Designing a minibinder for ribosomal protein bS6

A binder for this site has to cover a sheet of methionine and aromatic side chains, accommodate the charges among them, and satisfy the backbone hydrogen-bonding groups of an exposed strand. The target is small ribosomal subunit protein bS6 from Chloroflexota.

Target sequence: MRDYELMLILHPDVDSERMTVVLDRIRRVISNSGGDIIEEENWGKKRLAFKIANQTDANYHIVSISMDPSLSAELENSLNLLDDVIRHMLVRQEEVAV

Starting binder, 63 residues: MTREEYLKKLQKMLEDVEEKGDVSAFEEEIVGVGNPSNYITLDEYLALIKMYLRYRIEKLEEQ

In silico complex, binder last:
């Protein structure tokens, strides 16, 4: 089990209901090995410095997850199939001593 | 590594991206980025990395 942060760039029209669908998909993939979502932070709609999928704005979320590293490819493949997710970045978190 | 050491590492990474466009140290932490069939420009890639690094630095400073 390892900690990751998943940056989600969502279509600006994505609402809380559609975001719940995205989170449920993430949870379904990672729970197969006992992973789960630790924390979600909604950054809201932000003006893009560049266009993604012909959009000038996007909704940004950071999702902190605990996941077996072996599931990372499956998670990314699942995200690639979600039309509401126009870009993601999956980042491995560094282990930090207190 | 300690929290303070990690914070300094992130600040150095952000500085390198902002001043030189050099992402090499941070790319070691990236597992993957987006749908590969959607083209990502260098400007988009740099912007995503800077946004994430700024977020992470801010979060660590709040702890």
């Amino acid at each position: 089990m390892r900690d990751y942060e998943l940056m989600l760039i969502l279509h600006p029209d994505v609402d809380s209901e559609r975001m719940t669908v995205v989170l449920d998909r993430i949870r379904r993939v990672i729970s197969n090995s006992g992973g789960d979502i630790i924390e979600e932070e909604n950054w809201g709609k932000k003006r893009l410095a560049f266009k993604i999928a012909n959009q000038t704005d996007a909704n940004y979320h950071i999702v902190s997850i605990s996941m077996d590293p072996s599931l990372s490819a499956e998670l990314e493949n699942s995200l690639n199939l979600l039309d509401d997710v126009i870009r993601h970045m999956l980042v491995r978190q560094e282990e930090v001593a207190v | 590594m300690t929290r303070e050491e990690y914070l300094k590492k992130l600040q150095k990474m952000l500085e390198d991206v902002e001043e030189k466009g050099d992402v090499s140290a941070f790319e070691e932490e990236i597992v993957g980025v987006g749908n590969p069939s959607n083209y990502i420009t260098l400007d988009e890639y740099l912007a995503l990395i800077k946004m994430y690094l700024r977020y992470r630095i801010e979060k660590l400073e709040e702890q």

The binder pairs a short strand with target His88 and Leu90 and lays its third helix across the sheet. All structures and outcomes here are a model's predictions, plausible but untested by experiment. Each trial makes substitutions in the current lead, initially the starting binder, and is compared with it.

1. What do K9R in the first helix and D43E and E44D in the third do? Predicted affinity is about unchanged, so the lead stays. Binder Arg9 gains a salt bridge to target Glu94, while position 43 still only grazes target Phe50. The shorter Asp44 keeps the bridge to target Arg87 but no longer reaches Ile52, so gain and loss may cancel.

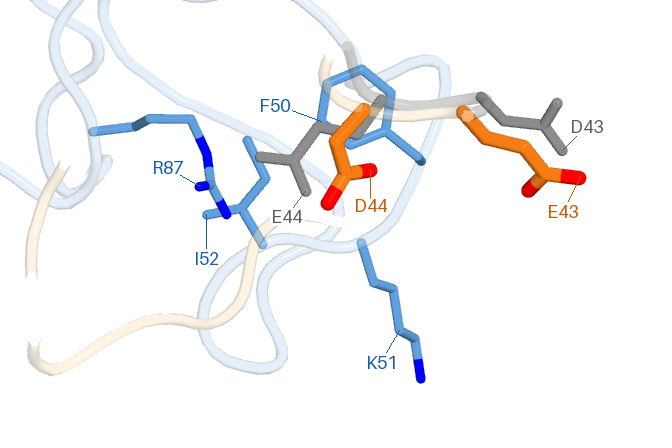
E44D and D43E near target Phe50, Ile52 and Arg87, with old side chains gray, new ones orange and target residues blue. Dashes in these pictures mark polar contacts in a single prediction; the discussion ignores those that don't recur across predictions.

2. How does the binder fare with N35A in the strand, N38D in the following loop and R56E in the third helix? It is expected to bind about as well, and none is kept. Binder Ala35 gains a backbone hydrogen bond to target Asn80 and rests against Arg87. That may offset position 38 losing its bond to target Arg87 and position 56 trading a salt bridge with target Glu5 for repulsion.

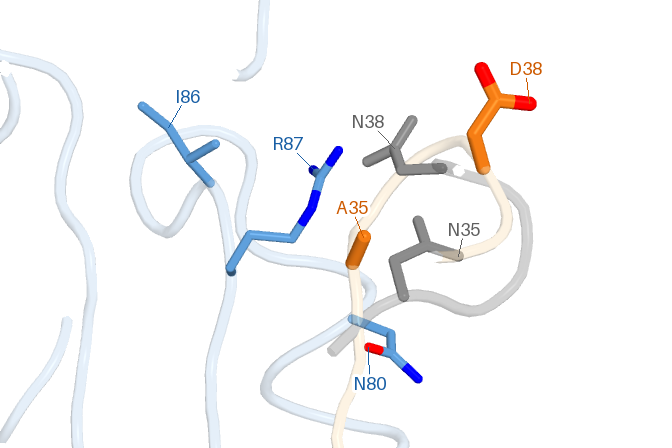
N35A and N38D beside target Asn80, Ile86 and Arg87.

3. What follows from I40V in the loop, with Y45F and R56K in the third helix? Predicted affinity holds level, and the lead stands. Binder Val40 still touches target Arg87, and position 45 has no lasting contact either way. Binder Lys56 preserves the bridge to target Glu5 and adds a hydrogen bond to Gln93, leaving the chemistry much as before.

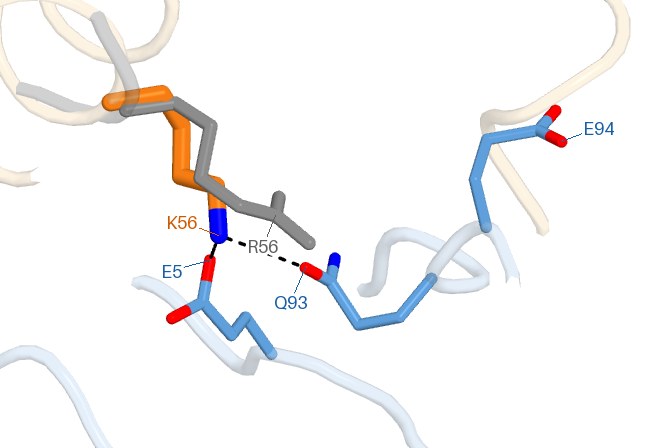
R56K with target Glu5, Gln93 and Glu94.

4. What if I40V comes with E44Y, M51A and R56Y along the third helix? Predicted affinity decreases sharply, and the set is dropped. The binder can no longer be placed reliably, so only the old contacts are informative. Removing the salt bridges to target Arg87 and Glu5, along with the methionine covering target Met7, Trp43 and Tyr60, probably strips too much from this helix.

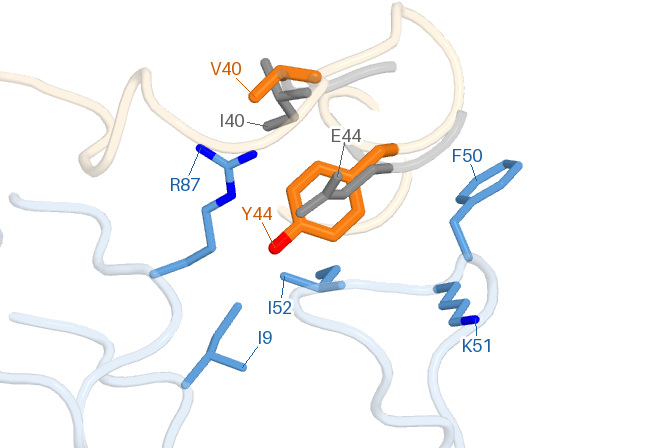
E44Y and I40V with target Phe50, Ile52 and Arg87.

5. How do Y6E in the first helix and G32T in the strand affect binding? The prediction hardly moves, and neither is retained. Binder position 6 lets go of target Glu94 and Val96, and binder Met1 loses its backbone bond to target Ala97. Perhaps in compensation, Thr32 reaches target Glu76 while staying paired with Leu90.

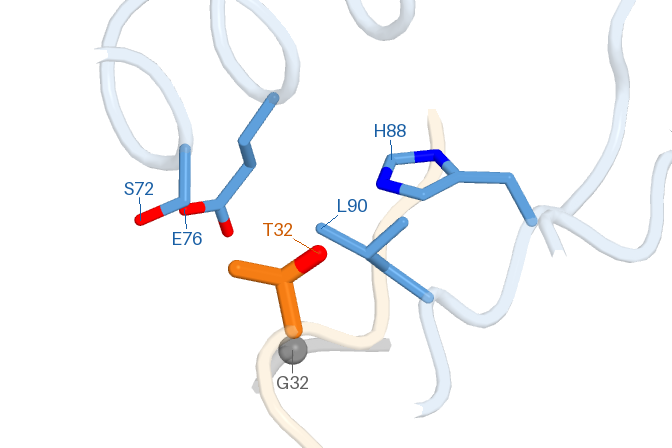
G32T near target Glu76, His88 and Leu90.

6. What about G32N with E44H? Expected binding is similar, leaving the lead in place. Binder Asn32 lies against target Glu76 and Leu90 and hydrogen-bonds to His88. Binder His44 keeps target Phe50 but gives up Ile52 and the Arg87 salt bridge. Either that bridge is dispensable or the strand's new contacts make up for it.

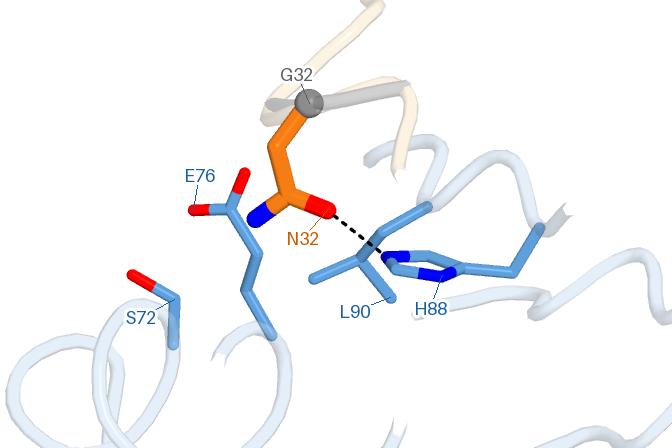
G32N beside target Glu76, His88 and Leu90.

7. What comes of N35S in the strand and L48F in the third helix? Predicted affinity is essentially the same, so neither carries forward. Binder Ser35 gains a backbone bond to target Asn80, and Phe48 extends from target Ile9 to Met7, Ile52 and Arg87. Binder Met51 loses target Met7, however, so the ring may partly just replace its neighbor.

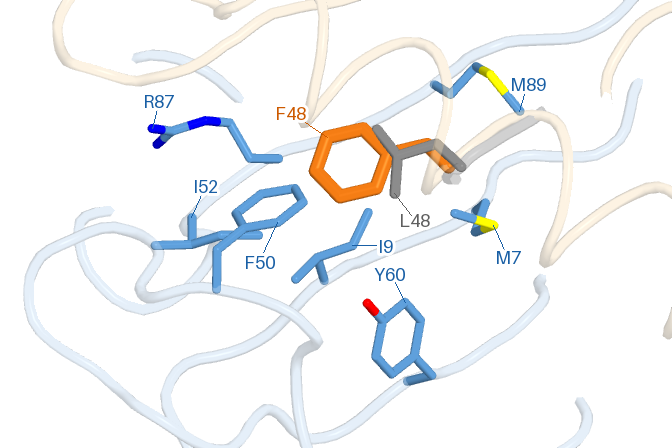
L48F among target Met7, Ile9, Ile52 and Arg87.

8. How do R3K in the first helix and G34Y in the strand perform? This variant is expected to be a weaker binder and is set aside. Binder position 3 remains peripheral. Tyr34 adds contact with target Asn80 and His88, but binder Ile40 leaves target Arg87 and binder Met51 leaves target Met7. A bulky ring replacing glycine may disturb how the binder sits.

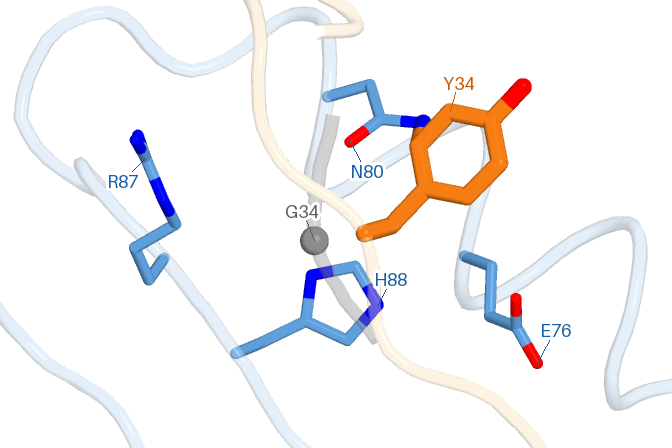
G34Y with target Asn80, Arg87 and His88.

9. What happens when the loop takes P36D and Y39E? Predicted binding stays comparable, and the lead is unchanged. Binder position 36 swaps target Asn80 for Ile86. Position 39 keeps its hydrogen bond to target Arg87, presumably because that bond uses the binder's backbone and does not need the tyrosine ring.

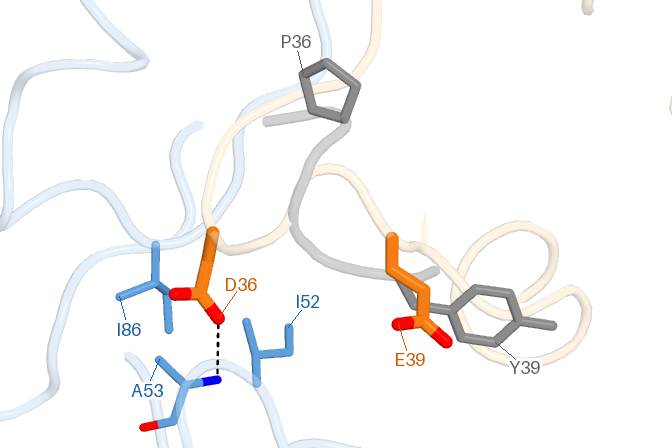
P36D and Y39E near target Ile52, Ala53 and Ile86, with the old binder overlaid on the new pose.

10. What do V31I in the strand and Y52F and Y55R in the third helix bring? Predicted affinity is steady, and none is adopted. Binder Ile31 holds target Tyr4 and Leu90 but not Arg92. Binder Phe52 lacks the hydroxyl that bonded to target Glu5, yet gains Met7. Binder Arg55 forms salt bridges with target Glu5 and Glu41 while still covering Trp43 and Ile62, which may balance the losses.

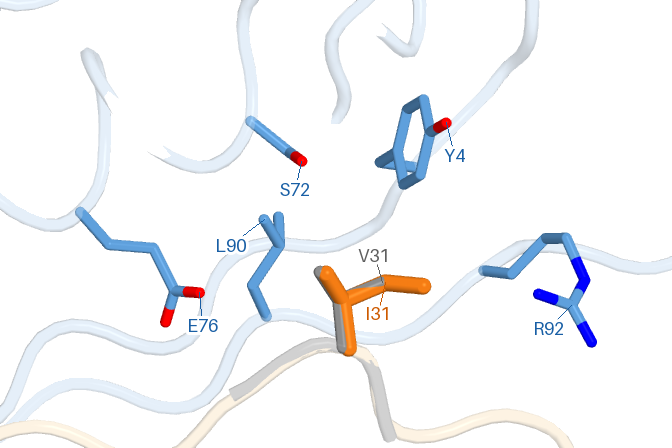
V31I beside target Tyr4, Leu90 and Arg92.

11. Where does M1I at the chain's start, with K9R, V31A and E44R, leave the design? Predicted affinity decreases, and the lead remains. Binder Ile1 keeps its backbone bond, and Arg9 again bridges to target Glu94. The small Ala31 loses target Arg92, while binder Arg44 abandons target Phe50, Ile52 and Arg87. Repulsion from that last arginine is a plausible cause, though not an isolated one.

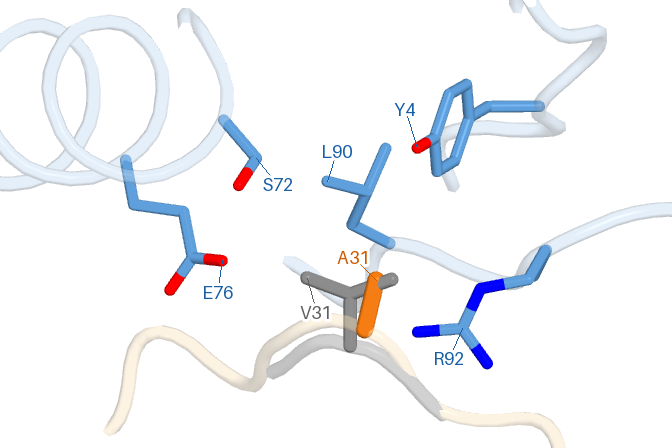
V31A with target Tyr4, Leu90 and Arg92.

12. What is the effect of Y6H, G32Q and, late in the third helix, K59H? A weaker binder is expected, so these are discarded. Binder Gln32 gains a bond to the backbone of target Ser72, but binder His6 largely withdraws and His59 loses the salt bridges to target Glu39 and Glu41. Since losing binder Tyr6 is tolerated in trial 5, the missing lysine charge is a reasonable suspect.

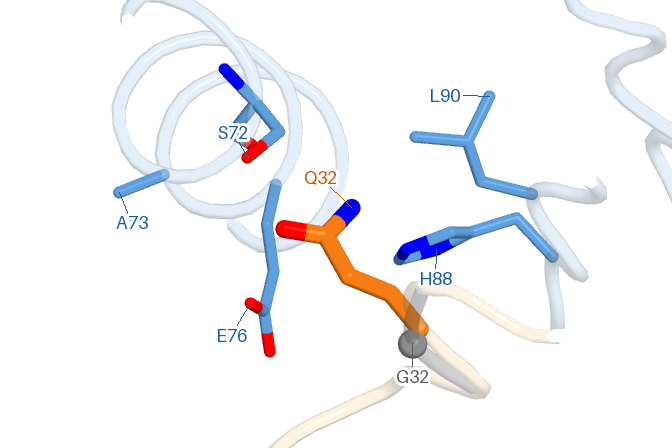
G32Q near target Ser72, Glu76 and Leu90.

13. How does Y39P in the loop work alongside R56K? Predicted affinity increases, and this becomes the current lead. Binder Pro39 only brushes target Arg87, which now bonds to the backbone of binder Gly34. Lys56 again keeps target Glu5 and adds Gln93. R56K brings no net gain with its partners in trial 3, so proline may help by stiffening the loop, although neither is tested alone.

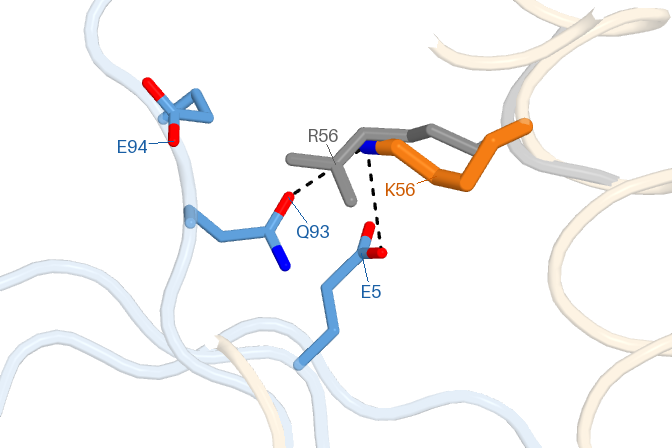
R56K beside target Glu5, Gln93 and Glu94.

14. What results from Y6W, V31I, E44D and the second-helix substitution E28A? Predicted affinity decreases, and the set is not kept. Binder Trp6 loses target Glu94, and Ala28 loses a backbone bond to target Arg92. Binder Asp44 again falls short of target Ile52, while Ile31 matches valine's contacts. Binder Gly34 also loses its bond to target Arg87, so several small losses may add up.

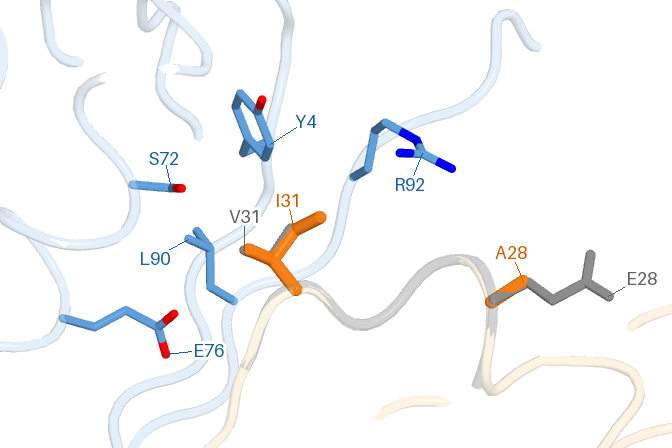
V31I and E28A with target Tyr4, Leu90 and Arg92.

15. What do E29N, G32S, N35G and P36S do in and around the strand? The result is expected to be a stronger binder and takes over as the current lead. Binder Asn29 replaces repulsion from target Glu94 with a hydrogen bond, and Ser32 meets target Glu76. Binder Gly35 bonds through its backbone to target Asn80. Binder Ser36, with a hydroxyl and an amide hydrogen that proline lacks, bonds to the backbones of target Asp83, Val85 and Ile86. Charge relief and extended pairing may both contribute.

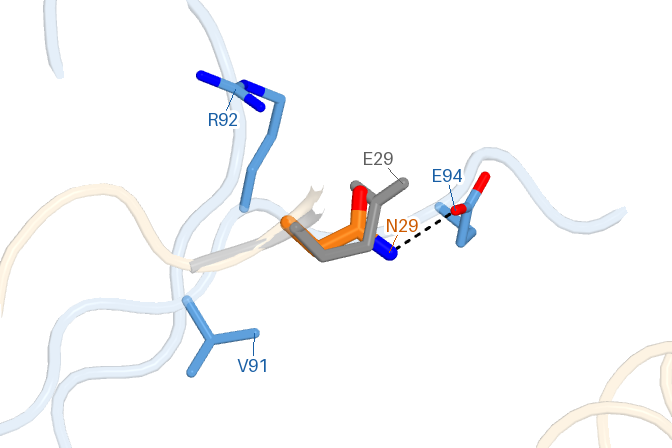
E29N near target Val91, Arg92 and Glu94.

16. How does this lead respond to Y6K, G34N, D43L and K56Q? Its predicted affinity decreases, so none is carried forward. Binder Leu43 settles against target Phe50, and Asn34 stays paired with target His88. However, binder Lys6 releases target Glu94 and Val96, and binder Gln56 offers target Glu5 a hydrogen bond in place of a salt bridge. Binder Met1 and Asn29 also lose their bonds to the target's tail, which may add to the cost.

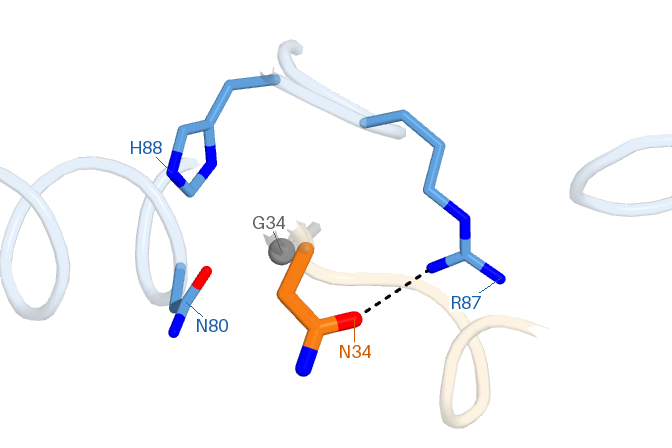
G34N beside target Asn80, Arg87 and His88.

17. What about N38G in the loop with L48M and M51F in the third helix? Predicted affinity increases, making this the current lead. Binder Gly38 retains the backbone bond to target Arg87. Binder Met48 reaches beyond target Met7 and Ile9 to Arg87, His88 and Met89. Binder Phe51 keeps target Trp43 and Tyr60 and exchanges Lys46 for Met7. A flexible chain beside a flat ring probably fills this largely nonpolar patch better.

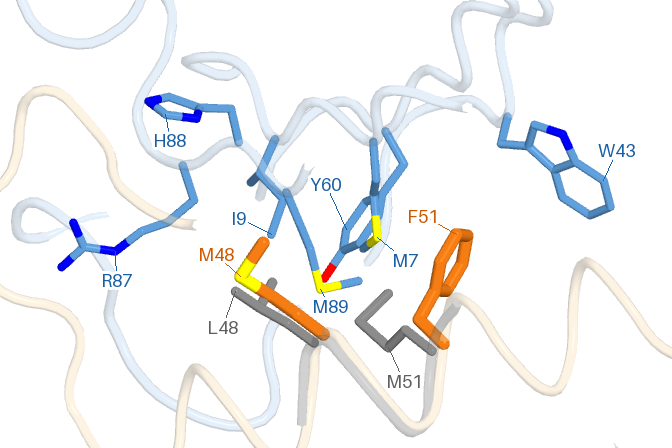
L48M and M51F among target Met7, Ile9, Trp43, Tyr60 and Met89.

18. What changes with N29L, V31I and the third-helix substitution E58A? Expected binding is much the same, and the lead holds. Binder Leu29 trades the hydrogen bond to target Glu94 for simple contact, suggesting that being uncharged may matter more here than the bond. Binder Ile31 preserves valine's contacts, and Ala58 leaves target Trp43 at no evident cost.

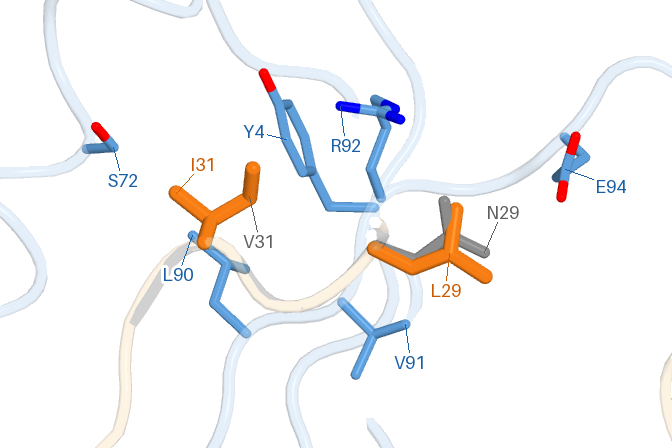
V31I and N29L with target Tyr4, Leu90, Arg92 and Glu94.

19. How do R3A in the first helix and E44M and I49T in the third turn out? The variant is expected to be a weaker binder and is not adopted. Binder positions 3 and 49 remain marginal to the interface. Met44 lies against target Phe50, Ile52 and Arg87 without a salt bridge, but trial 6 tolerates losing that bridge, so the contacts leave the cause uncertain. Polar Thr49 might also unsettle the binder's own core.

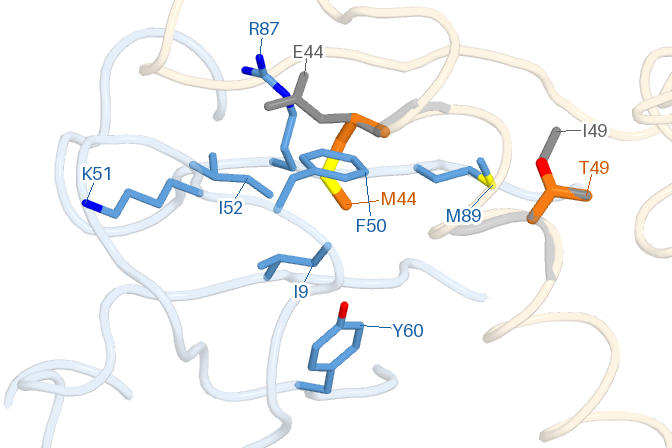
E44M and I49T near target Phe50, Ile52, Arg87 and Met89.

The best design overall comes from trial 17 and is expected to be a far stronger binder than the start. It carries E29N, G32S, N35G, P36S, N38G, Y39P, L48M, M51F and R56K.

Final sequence: MTREEYLKKLQKMLEDVEEKGDVSAFEENIVSVGGSSGPITLDEYLAMIKFYLRYKIEKLEEQ

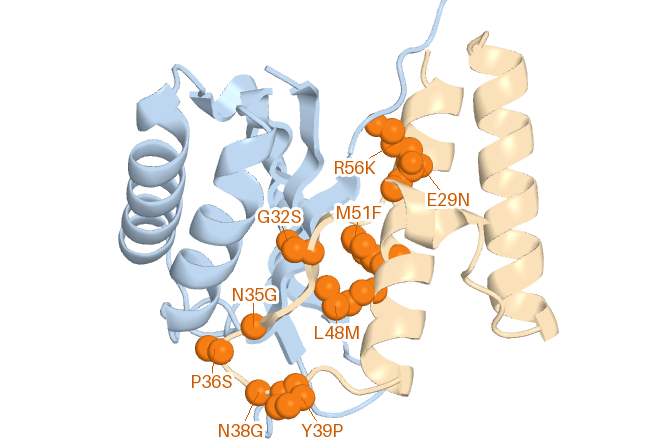
The final complex, with the target pale blue, the binder pale orange and side chains that differ from the start as orange spheres.

The predictions favor a binder that continues the target's sheet, with backbone bonds running from target Arg92 through Leu90 and His88 to Val85. On the binder, this goes with an uncharged residue at 29, valine or possibly isoleucine at 31, a small polar residue at 32, glycine at 34 and 35, serine at 36 and proline at 39.

On the third helix, they favor a nonpolar center with complementary charges at its ends. Binder Met48, Phe51, Tyr52 and Tyr55 cover the surface around target Met7, Trp43 and Met89. An acid at binder position 44 meets target Arg87, while lysines at 56 and 59 meet target Glu5, Glu39 and Glu41.

Because the substitutions come in groups, each single-position preference is an inference. With that caution, the predictions argue against larger side chains at binder position 34, arginine at 44, loss of the charge at 59 and, above all, removing the third helix's salt bridges and nonpolar bulk together.